A minibinder against a gammaproteobacterial ATPase

The target is an ATPase from Gammaproteobacteria, possibly a single domain of it, and the binder is a 66-residue minibinder. All structures and effects on binding described here are computed, and none has been tested by experiment.

Target sequence: MTQVFILTGPESCGKTTLATALAGYWSAPLVEEQARSYLLEKGRDNPDFHYQEEDLLRIAERQLEAENHALEQQPARLICDTDLLVLMVWSEVKYGKCEPWIQKQFEHSLRHGQRHYILCDWQIPWQEDELREHPDLHRKELFQRYKQKMNDYGIIYTAVGGSTMQRFRQVYALVAREERAQ

Starting design: MSEEAREMLDAFFLIADRFYEFIEEAYENGDTSEETIKKIRRYIKVLFKFIKELEEKLEEEEEEEQ

Computed backbone of the complex, before any changes:
Amino acid sequence: MTQVFILTGPESCGKTTLATALAGYWSAPLVEEQARSYLLEKGRDNPDFHYQEEDLLRIAERQLEAENHALEQQPARLICDTDLLVLMVWSEVKYGKCEPWIQKQFEHSLRHGQRHYILCDWQIPWQEDELREHPDLHRKELFQRYKQKMNDYGIIYTAVGGSTMQRFRQVYALVAREERAQ
Amino acid sequence: MSEEAREMLDAFFLIADRFYEFIEEAYENGDTSEETIKKIRRYIKVLFKFIKELEEKLEEEEEEEQ
């Protein structure tokens, strides 16, 4: 059974770099976050494009399709630069609600398969943001929303923090410990 | 250097070792596909981010010593 590692957390929290590092280290396939490519495609075709609630549903469909496609190869590990959780949080923050289809598909994914959630801390270590009192309140609030949402669903997750290198080591150490215990 | 900086350097070398192995395999197989080029770009991006983080940490430690 494929072990699926989900990198989640606020935007600009470093999850994409961490996901890429893990995929490289484990020689595992990487499912990229579909929101970025979707919005770039829409903006390229129409410079005045602004996403609407329906676009979040389209992104969610692409995200799920990308994950399912990668799973068809039955890899030992799959690294996902996020999943439907981020779209649920995004929709709730922006529109006060979330499309039921997204919620149902997310709940289905939790019941089927081995999913490991890694929650990226909102703090970017001492680089750009450590040197100033930070306008990070939005990202900190989003981090708390992610924690609450995962707790509401009973999701067991590992929070990682510090520099990207420190976060990589935290995930590496966790996986090595679990493998040794088996 | 500090324990933290050493741990950061270790993480850098873990990724660098995998990148080296990937390049060797690609070279042996004559693999110049777009997929392989994309993976190379990903490794370079990660290594660049890691070394930047390490540089900033070492500069911070040097300033603290003075």
């Amino acid at each position: 059974m494929t072990q699926v590692f989900i990198l989640t957390g606020p935007e600009s929290c470093g999850k994409t770099t961490l996901a890429t590092a893990l995929a490289g280290y484990w020689s595992a396939p990487l499912v990229e976050e579909q929101a970025r490519s979707y919005l770039l495609e829409k903006g390229r075709d129409n410079p005045d494009f602004h996403y609407q609630e329906e676009d979040l549903l389209r992104i969610a469909e692409r995200q799920l399709e990308a994950e399912n496609h990668a799973l068809e190869q039955q890899p030992a590990r799959l690294i996902c630069d996020t999943d439907l959780l981020v779209l649920m949080v995004w929709s709730e923050v922006k529109y006060g609600k979330c499309e039921p289809w997204i919620q149902k598909q997310f709940e289905h994914s939790l019941r089927h398969g081995q999913r490991h959630y890694i929650l990226c801390d909102w703090q970017i270590p001492w680089q750009e943001d450590e040197l100033r009192e930070h306008p990070d309140l939005h990202r900190k609030e989003l981090f708390q929303r992610y924690k609450q949402k995962m707790n509401d669903y009973g999701i067991i997750y590992t929070a990682v923090g510090g520099s990207t290198m420190q976060r990589f080591r935290q995930v590496y150490a966790l996986v090595a410990r679990e493998e040794r215990a088996q | 250097m500090s324990e933290e900086a050493r741990e950061m350097l270790d993480a850098f070398f873990l990724i660098a070792d995998r990148f080296y192995e990937f390049i060797e395999e690609a070279y042996e197989n004559g693999d110049t596909s777009e997929e392989t080029i994309k993976k190379i770009r990903r490794y370079i991006k990660v290594l660049f981010k890691f070394i930047k983080e390490l540089e900033e940490k070492l500069e911070e430690e040097e300033e603290e010593e003075q």

The starting design lays two helices across a mostly helical surface. From its first helix, M8, A11, L14 and I15 cover a patch formed by the target's A21, Y25, M165, F168 and R169. Around them, binder E4 hydrogen-bonds to target Q166, E7 pairs with target R169, and R18 meets target Y25. From the second helix, R42, Y43, V46 and K49 follow the target's T17, T20, A21 and G24. Binder F50 rests on target T164, M165 and F168, and E53 hydrogen-bonds to target T164 and M165. Each mutant is built on the current lead, initially this design, and compared with it.

Mutant 1. Predicted affinity after K39R and F50W, both in the second helix, stands above that of the starting design. W50 keeps the phenylalanine's contacts with target T164, M165 and F168, reaches A21 as well, and hydrogen-bonds to T164. R39 only grazes target S27, where lysine had no lasting contact. The larger indole, with its NH donor, is the likelier source of the gain, though neither replacement is tested alone. Both carry forward.

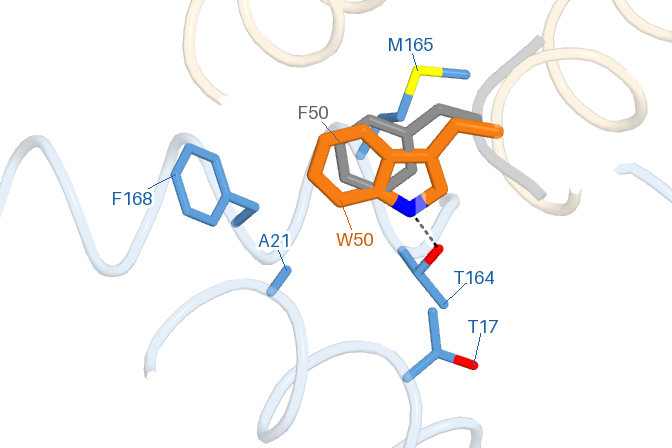
F50W beside target T17, A21, T164, M165 and F168, with the old side chain gray, the new one orange and target residues blue. Only one of the repeated predictions is pictured each time, with dashes for its possible hydrogen bonds; only those that persist from model to model count as bonds in the text.

Mutant 2. With E4Q and K38Y, the binder's modelled hold on the target is far looser. No reliable placement emerges. E4, early in the first helix, had hydrogen-bonded to target Q166, while K38 in the second only brushed target E32. Glutamine can still form hydrogen bonds, so these modest contacts do not explain so large a loss.

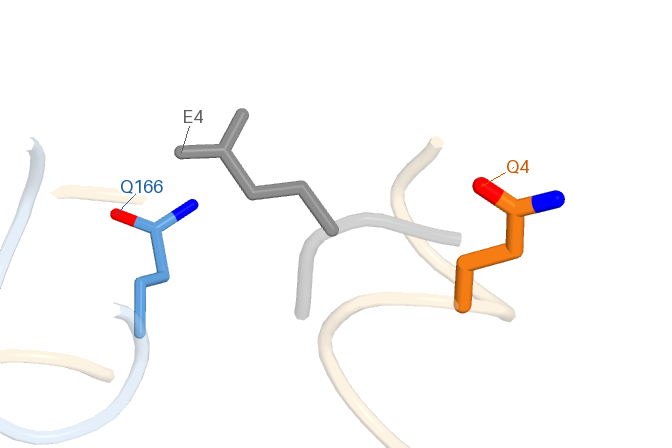
E4Q near target Q166, with the mutant laid onto the earlier pose.

Mutant 3. The binder bearing R18K and K49E is predicted to stick far worse than the current lead. Position 18 moves from target Y25 to G24 and S27, and position 49 leaves target T17 to hydrogen-bond with T164. Binder W50 loses its own bond to that threonine, and A11 and I15 each give up a contact. The charge reversal may disturb the second helix's seating, but its share of the loss is uncertain.

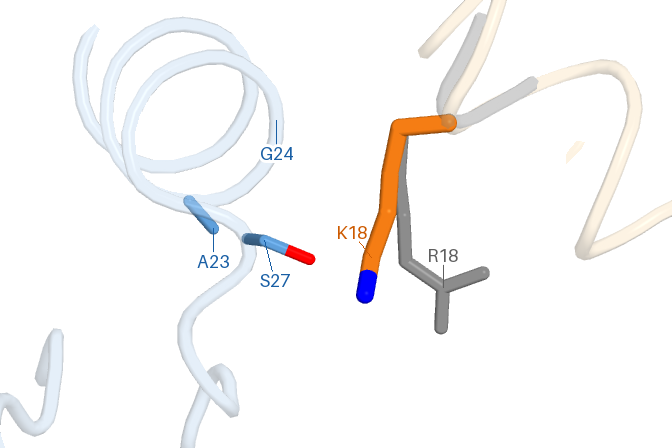
R18K with target A23, G24 and S27, the old binder laid onto the new pose.

Mutant 4. Computed affinity after E4K and F12L, both in the first helix, falls below that of the current lead. The binder settles in a different pose, where neither new residue keeps hold of the target. E4's bond to target Q166 is gone, as is F12's light touch on target M165. The phenylalanine might help support the binder's own helices, but the contacts leave the cause open.

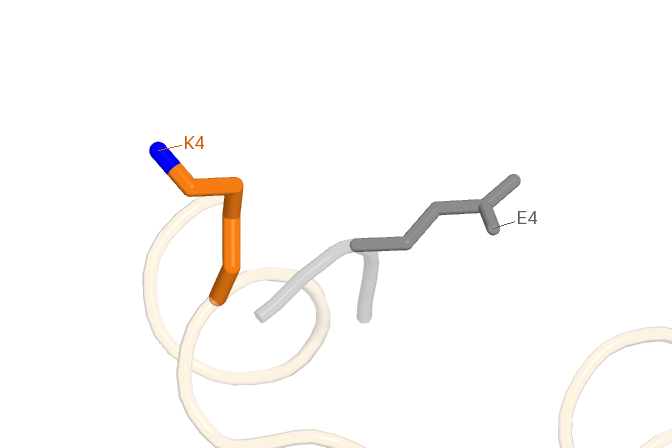
E4K with the old binder laid onto the new pose and no target residue near enough to draw.

Mutant 5. A11V and R18E leave the predicted grip much weaker, and the pose cannot be assigned with confidence. A11 had fitted against target M165 and R169, where a branched valine may be too bulky. Glutamate at 18 also shortens and reverses the charge of a side chain that lay on the target's Y25 ring. Either could be responsible.

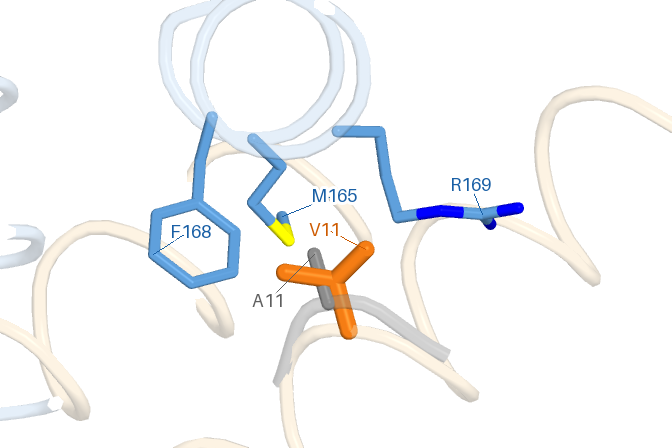
A11V by target M165, F168 and R169, with the mutant laid onto the earlier pose.

Mutant 6. Carrying R18Y and R39F, the binder is expected to stick far less well than the current lead. The model finds no dependable arrangement for the complex. The two arginines, one on each helix, had met target Y25 and, faintly, S27. Rigid aromatic rings may suit this edge of the site less than flexible, charged chains do.

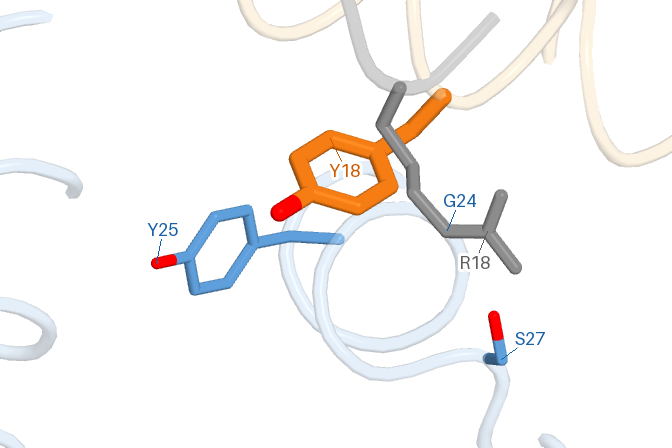
R18Y near target G24, Y25 and S27.

Mutant 7. Predicted affinity after A11E and F12W lies far below that of the current lead. The binder's position is again uncertain. Glutamate might seem a partner for target R169, but it puts a larger, charged group where alanine nestled against target M165. Tryptophan adds bulk next door, where F12 scarcely met that methionine. Crowding is a plausible explanation.

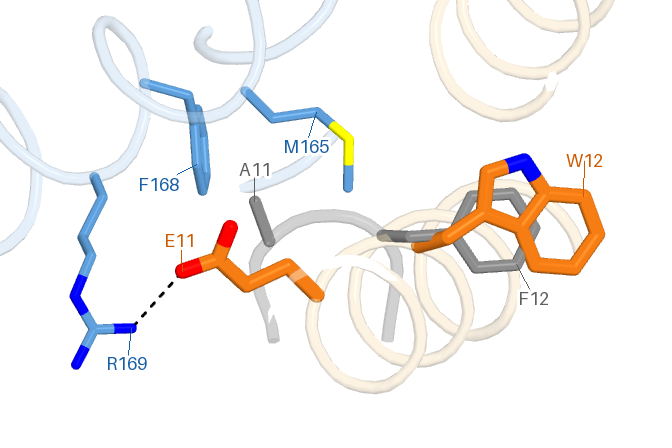
A11E and F12W by target M165, F168 and R169.

Mutant 8. With D10E and K38R, the computed hold is neither clearly tighter nor looser. The longer E10 forms a salt bridge with target R169, which aspartate hardly reached, while R38 loses the lysine's glancing contact with target E32. An exposed ion pair may gain little because water competes for both charges. Neither replacement is kept.

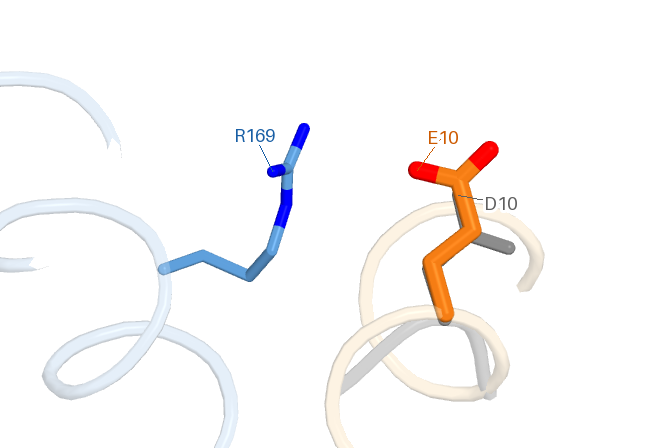
D10E and target R169.

Mutant 9. The binder bearing E4K and A11G is modelled as sticking far worse than the current lead. It has no convincing pose. Glycine removes the methyl group that met target M165 and R169 and tends to destabilize helices, while position 4 loses the glutamate that bonded to target Q166. Larger and smaller residues at 11 have now both accompanied large losses, suggesting a close fit for alanine.

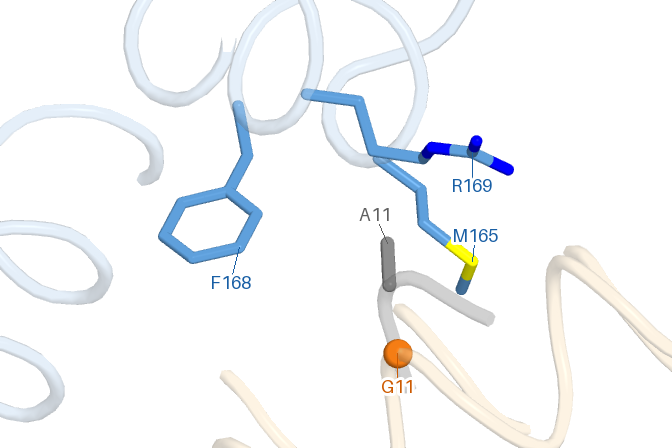
A11G by target M165, F168 and R169.

Mutant 10. Expected affinity after I15Y and R18K, both in the first helix, exceeds that of the current lead. Y15 retains the isoleucine's contacts with target A21 and Y25 and trades F168 for G24, whose lack of a side chain leaves room for a flat ring. K18 lies on target Y25 as arginine did, and binder E53 regains contact with target M165. Lysine is thus acceptable at 18, which points toward K49E as the trouble in mutant 3. Both replacements carry forward.

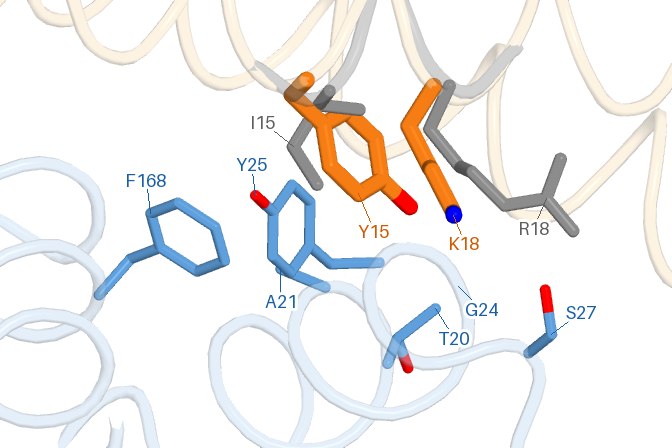
I15Y and R18K with target T20, A21, G24, Y25, S27 and F168.

Mutant 11. Y15L and W50F loosen the binder's predicted hold. L15 touches target A21, Y25 and F168 but not G24, and F50 gives up target A21 and the hydrogen bond to T164. Contacts gained elsewhere, including a salt bridge from binder E7 to target R169, do not make up the difference. The larger rings with polar groups appear to fill this surface better, although their contributions cannot be separated.

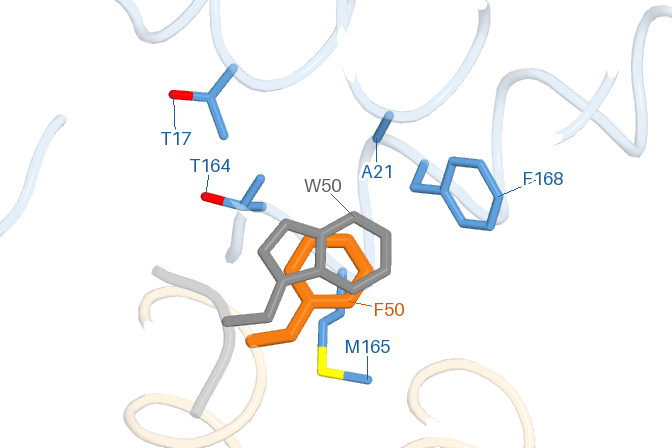
W50F among target T17, A21, T164, M165 and F168.

Mutant 12. With K18Q and E53D, the binder is predicted to stick much less well than the current lead. Q18 still rests on target Y25, though without a positive charge. E53, in the second helix, had lain along target S163 to M165, hydrogen-bonding to the T164 side chain and the backbone of T164 and M165. D53 merely skims M165. Aspartate is probably too short to reach these donors at the start of a target helix.

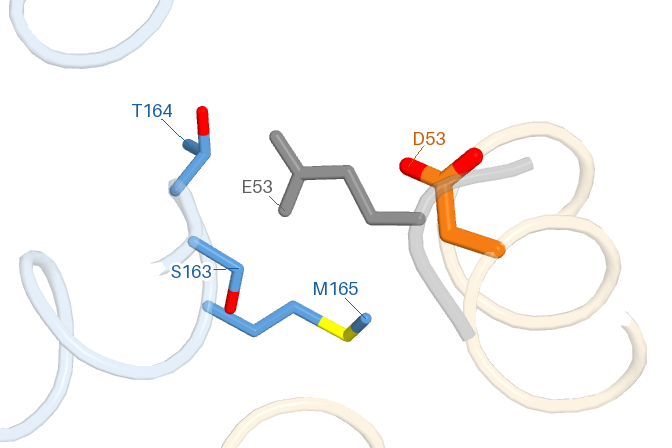
E53D beside target S163, T164 and M165.

Mutant 13. Modelled affinity after L9I and V46A drops far below that of the current lead. No trustworthy pose remains. V46, in the second helix, had covered target T20 and A21, and alanine would leave a gap over these small residues. L9 had little contact beyond a touch on target M165, though isoleucine could alter the binder's own packing.

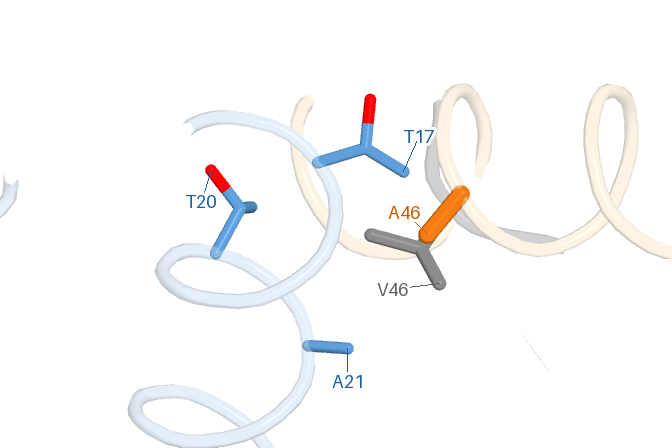
V46A near target T17, T20 and A21.

Mutant 14. The computed effect of Y15N and R42N is a far looser hold. The binder cannot be placed with assurance. Y15 had covered target A21, G24 and Y25, while R42 lay on target T20 and L30 and paired with E32. Short, polar asparagines probably cannot replace either surface, and they are poor helix formers.

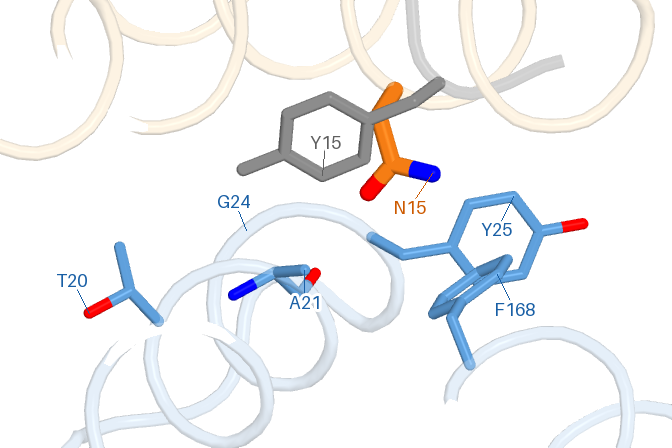
Y15N by target T20, A21, G24, Y25 and F168.

Mutant 15. The binder bearing E4K and Y43M is predicted to stick better than the current lead. K4 only skirts target Q166. M43, in the second helix, stays on target G24 without the tyrosine's hydrogen bond to its backbone. Binder Y15 now leaves G24, bonds to the backbone of target A21 and reaches F168, so flexible methionine may let that ring settle better. Binder R42 loses its salt bridge to target E32. Evidently neither that bridge nor E4's hydrogen bond is essential, and E4K alone is unlikely to explain mutants 4 and 9. Both replacements carry forward.

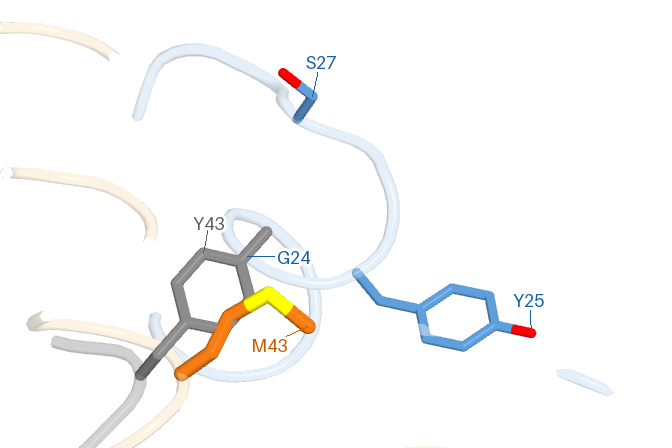
Y43M with target G24, Y25 and S27.

Mutant 16. Predicted affinity after K4S and Y15I stands below that of the current lead. The binder adopts another pose, in which neither new residue has a persistent target contact. K4 had little to lose, whereas Y15 had bonded to target A21 and lain against A21, Y25 and F168. Isoleucine served in the starting design, but here the missing ring and hydroxyl are the likelier cause.

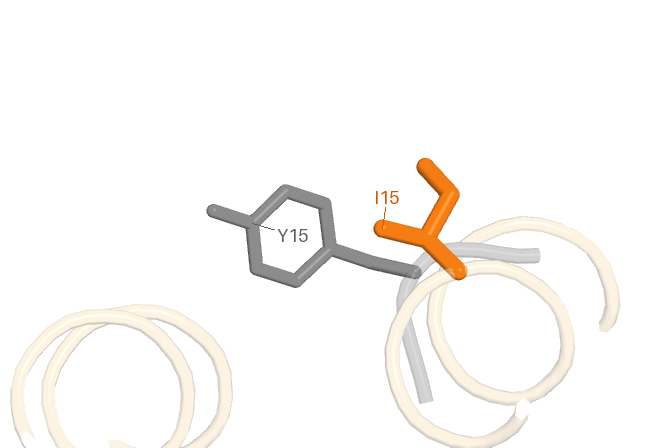
Y15I with the old binder laid onto the new pose and no target residue near enough to draw.

Mutant 17. L14I and E55K tighten the modelled hold. I14, in the first helix, keeps the leucine's contacts with target Y25 and Y172 and adds F168, suggesting that its branching suits this aromatic cluster. Binder E7 gains a hydrogen bond to target Q166 and D10 settles against target R169, while E53 loses a bond to target T164. Position 55, in the second helix, stays clear of the target as either residue, so any contribution is probably indirect. Both replacements are kept.

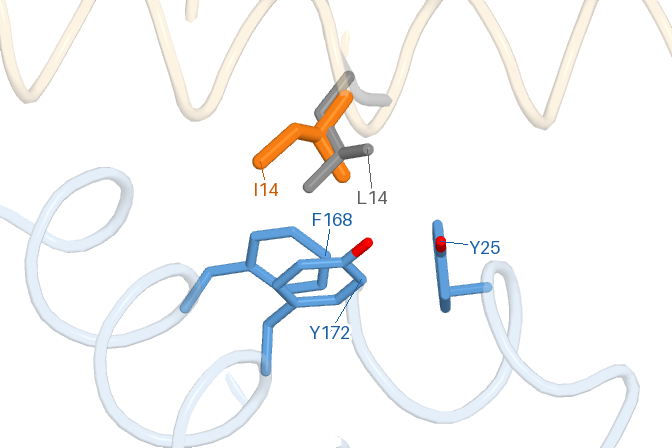
L14I among target Y25, F168 and Y172.

Mutant 17 is the best design overall, with a confidently modelled interface and predicted binding far better than the start. It carries E4K, L14I, I15Y, R18K, K39R, Y43M, F50W and E55K.

Final design: MSEKAREMLDAFFIYADKFYEFIEEAYENGDTSEETIKRIRRMIKVLFKWIKELKEKLEEEEEEEQ

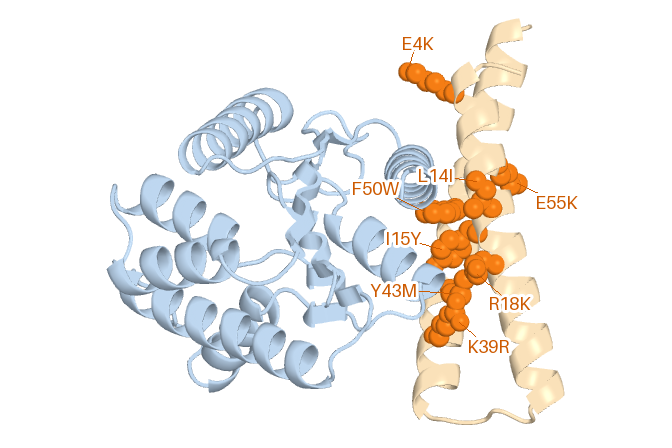
The final complex, with the target pale blue, the binder pale orange and side chains that differ from the start shown as orange spheres.

The predictions favor a binder that covers the target's A21, Y25, M165 and F168 with closely fitting, largely nonpolar side chains. Tyrosine at binder position 15 and tryptophan at 50 supply broad rings, isoleucine at 14 meets the target's aromatic cluster, and alanine at 11 fits against target M165. Valine at 46 covers target T20 and A21, and methionine at 43 lies over target G24.

At the rim, the models favor long, positively charged side chains at binder positions 18, 39, 42 and 49, with acids at 7 and 10 near target Q166 and R169. Glutamate is preferred to aspartate at 53, although it is not among the final model's main contacts. Individual salt bridges and the hydrogen bond from position 4 appear to matter less than packing.

The changes to avoid are resizing position 11, shrinking 15, 42, 46, 50 or 53, putting an acid at 18 or 49, and putting rings at 18 and 39. Every mutant carries two replacements, so each of these preferences is an inference from paired changes.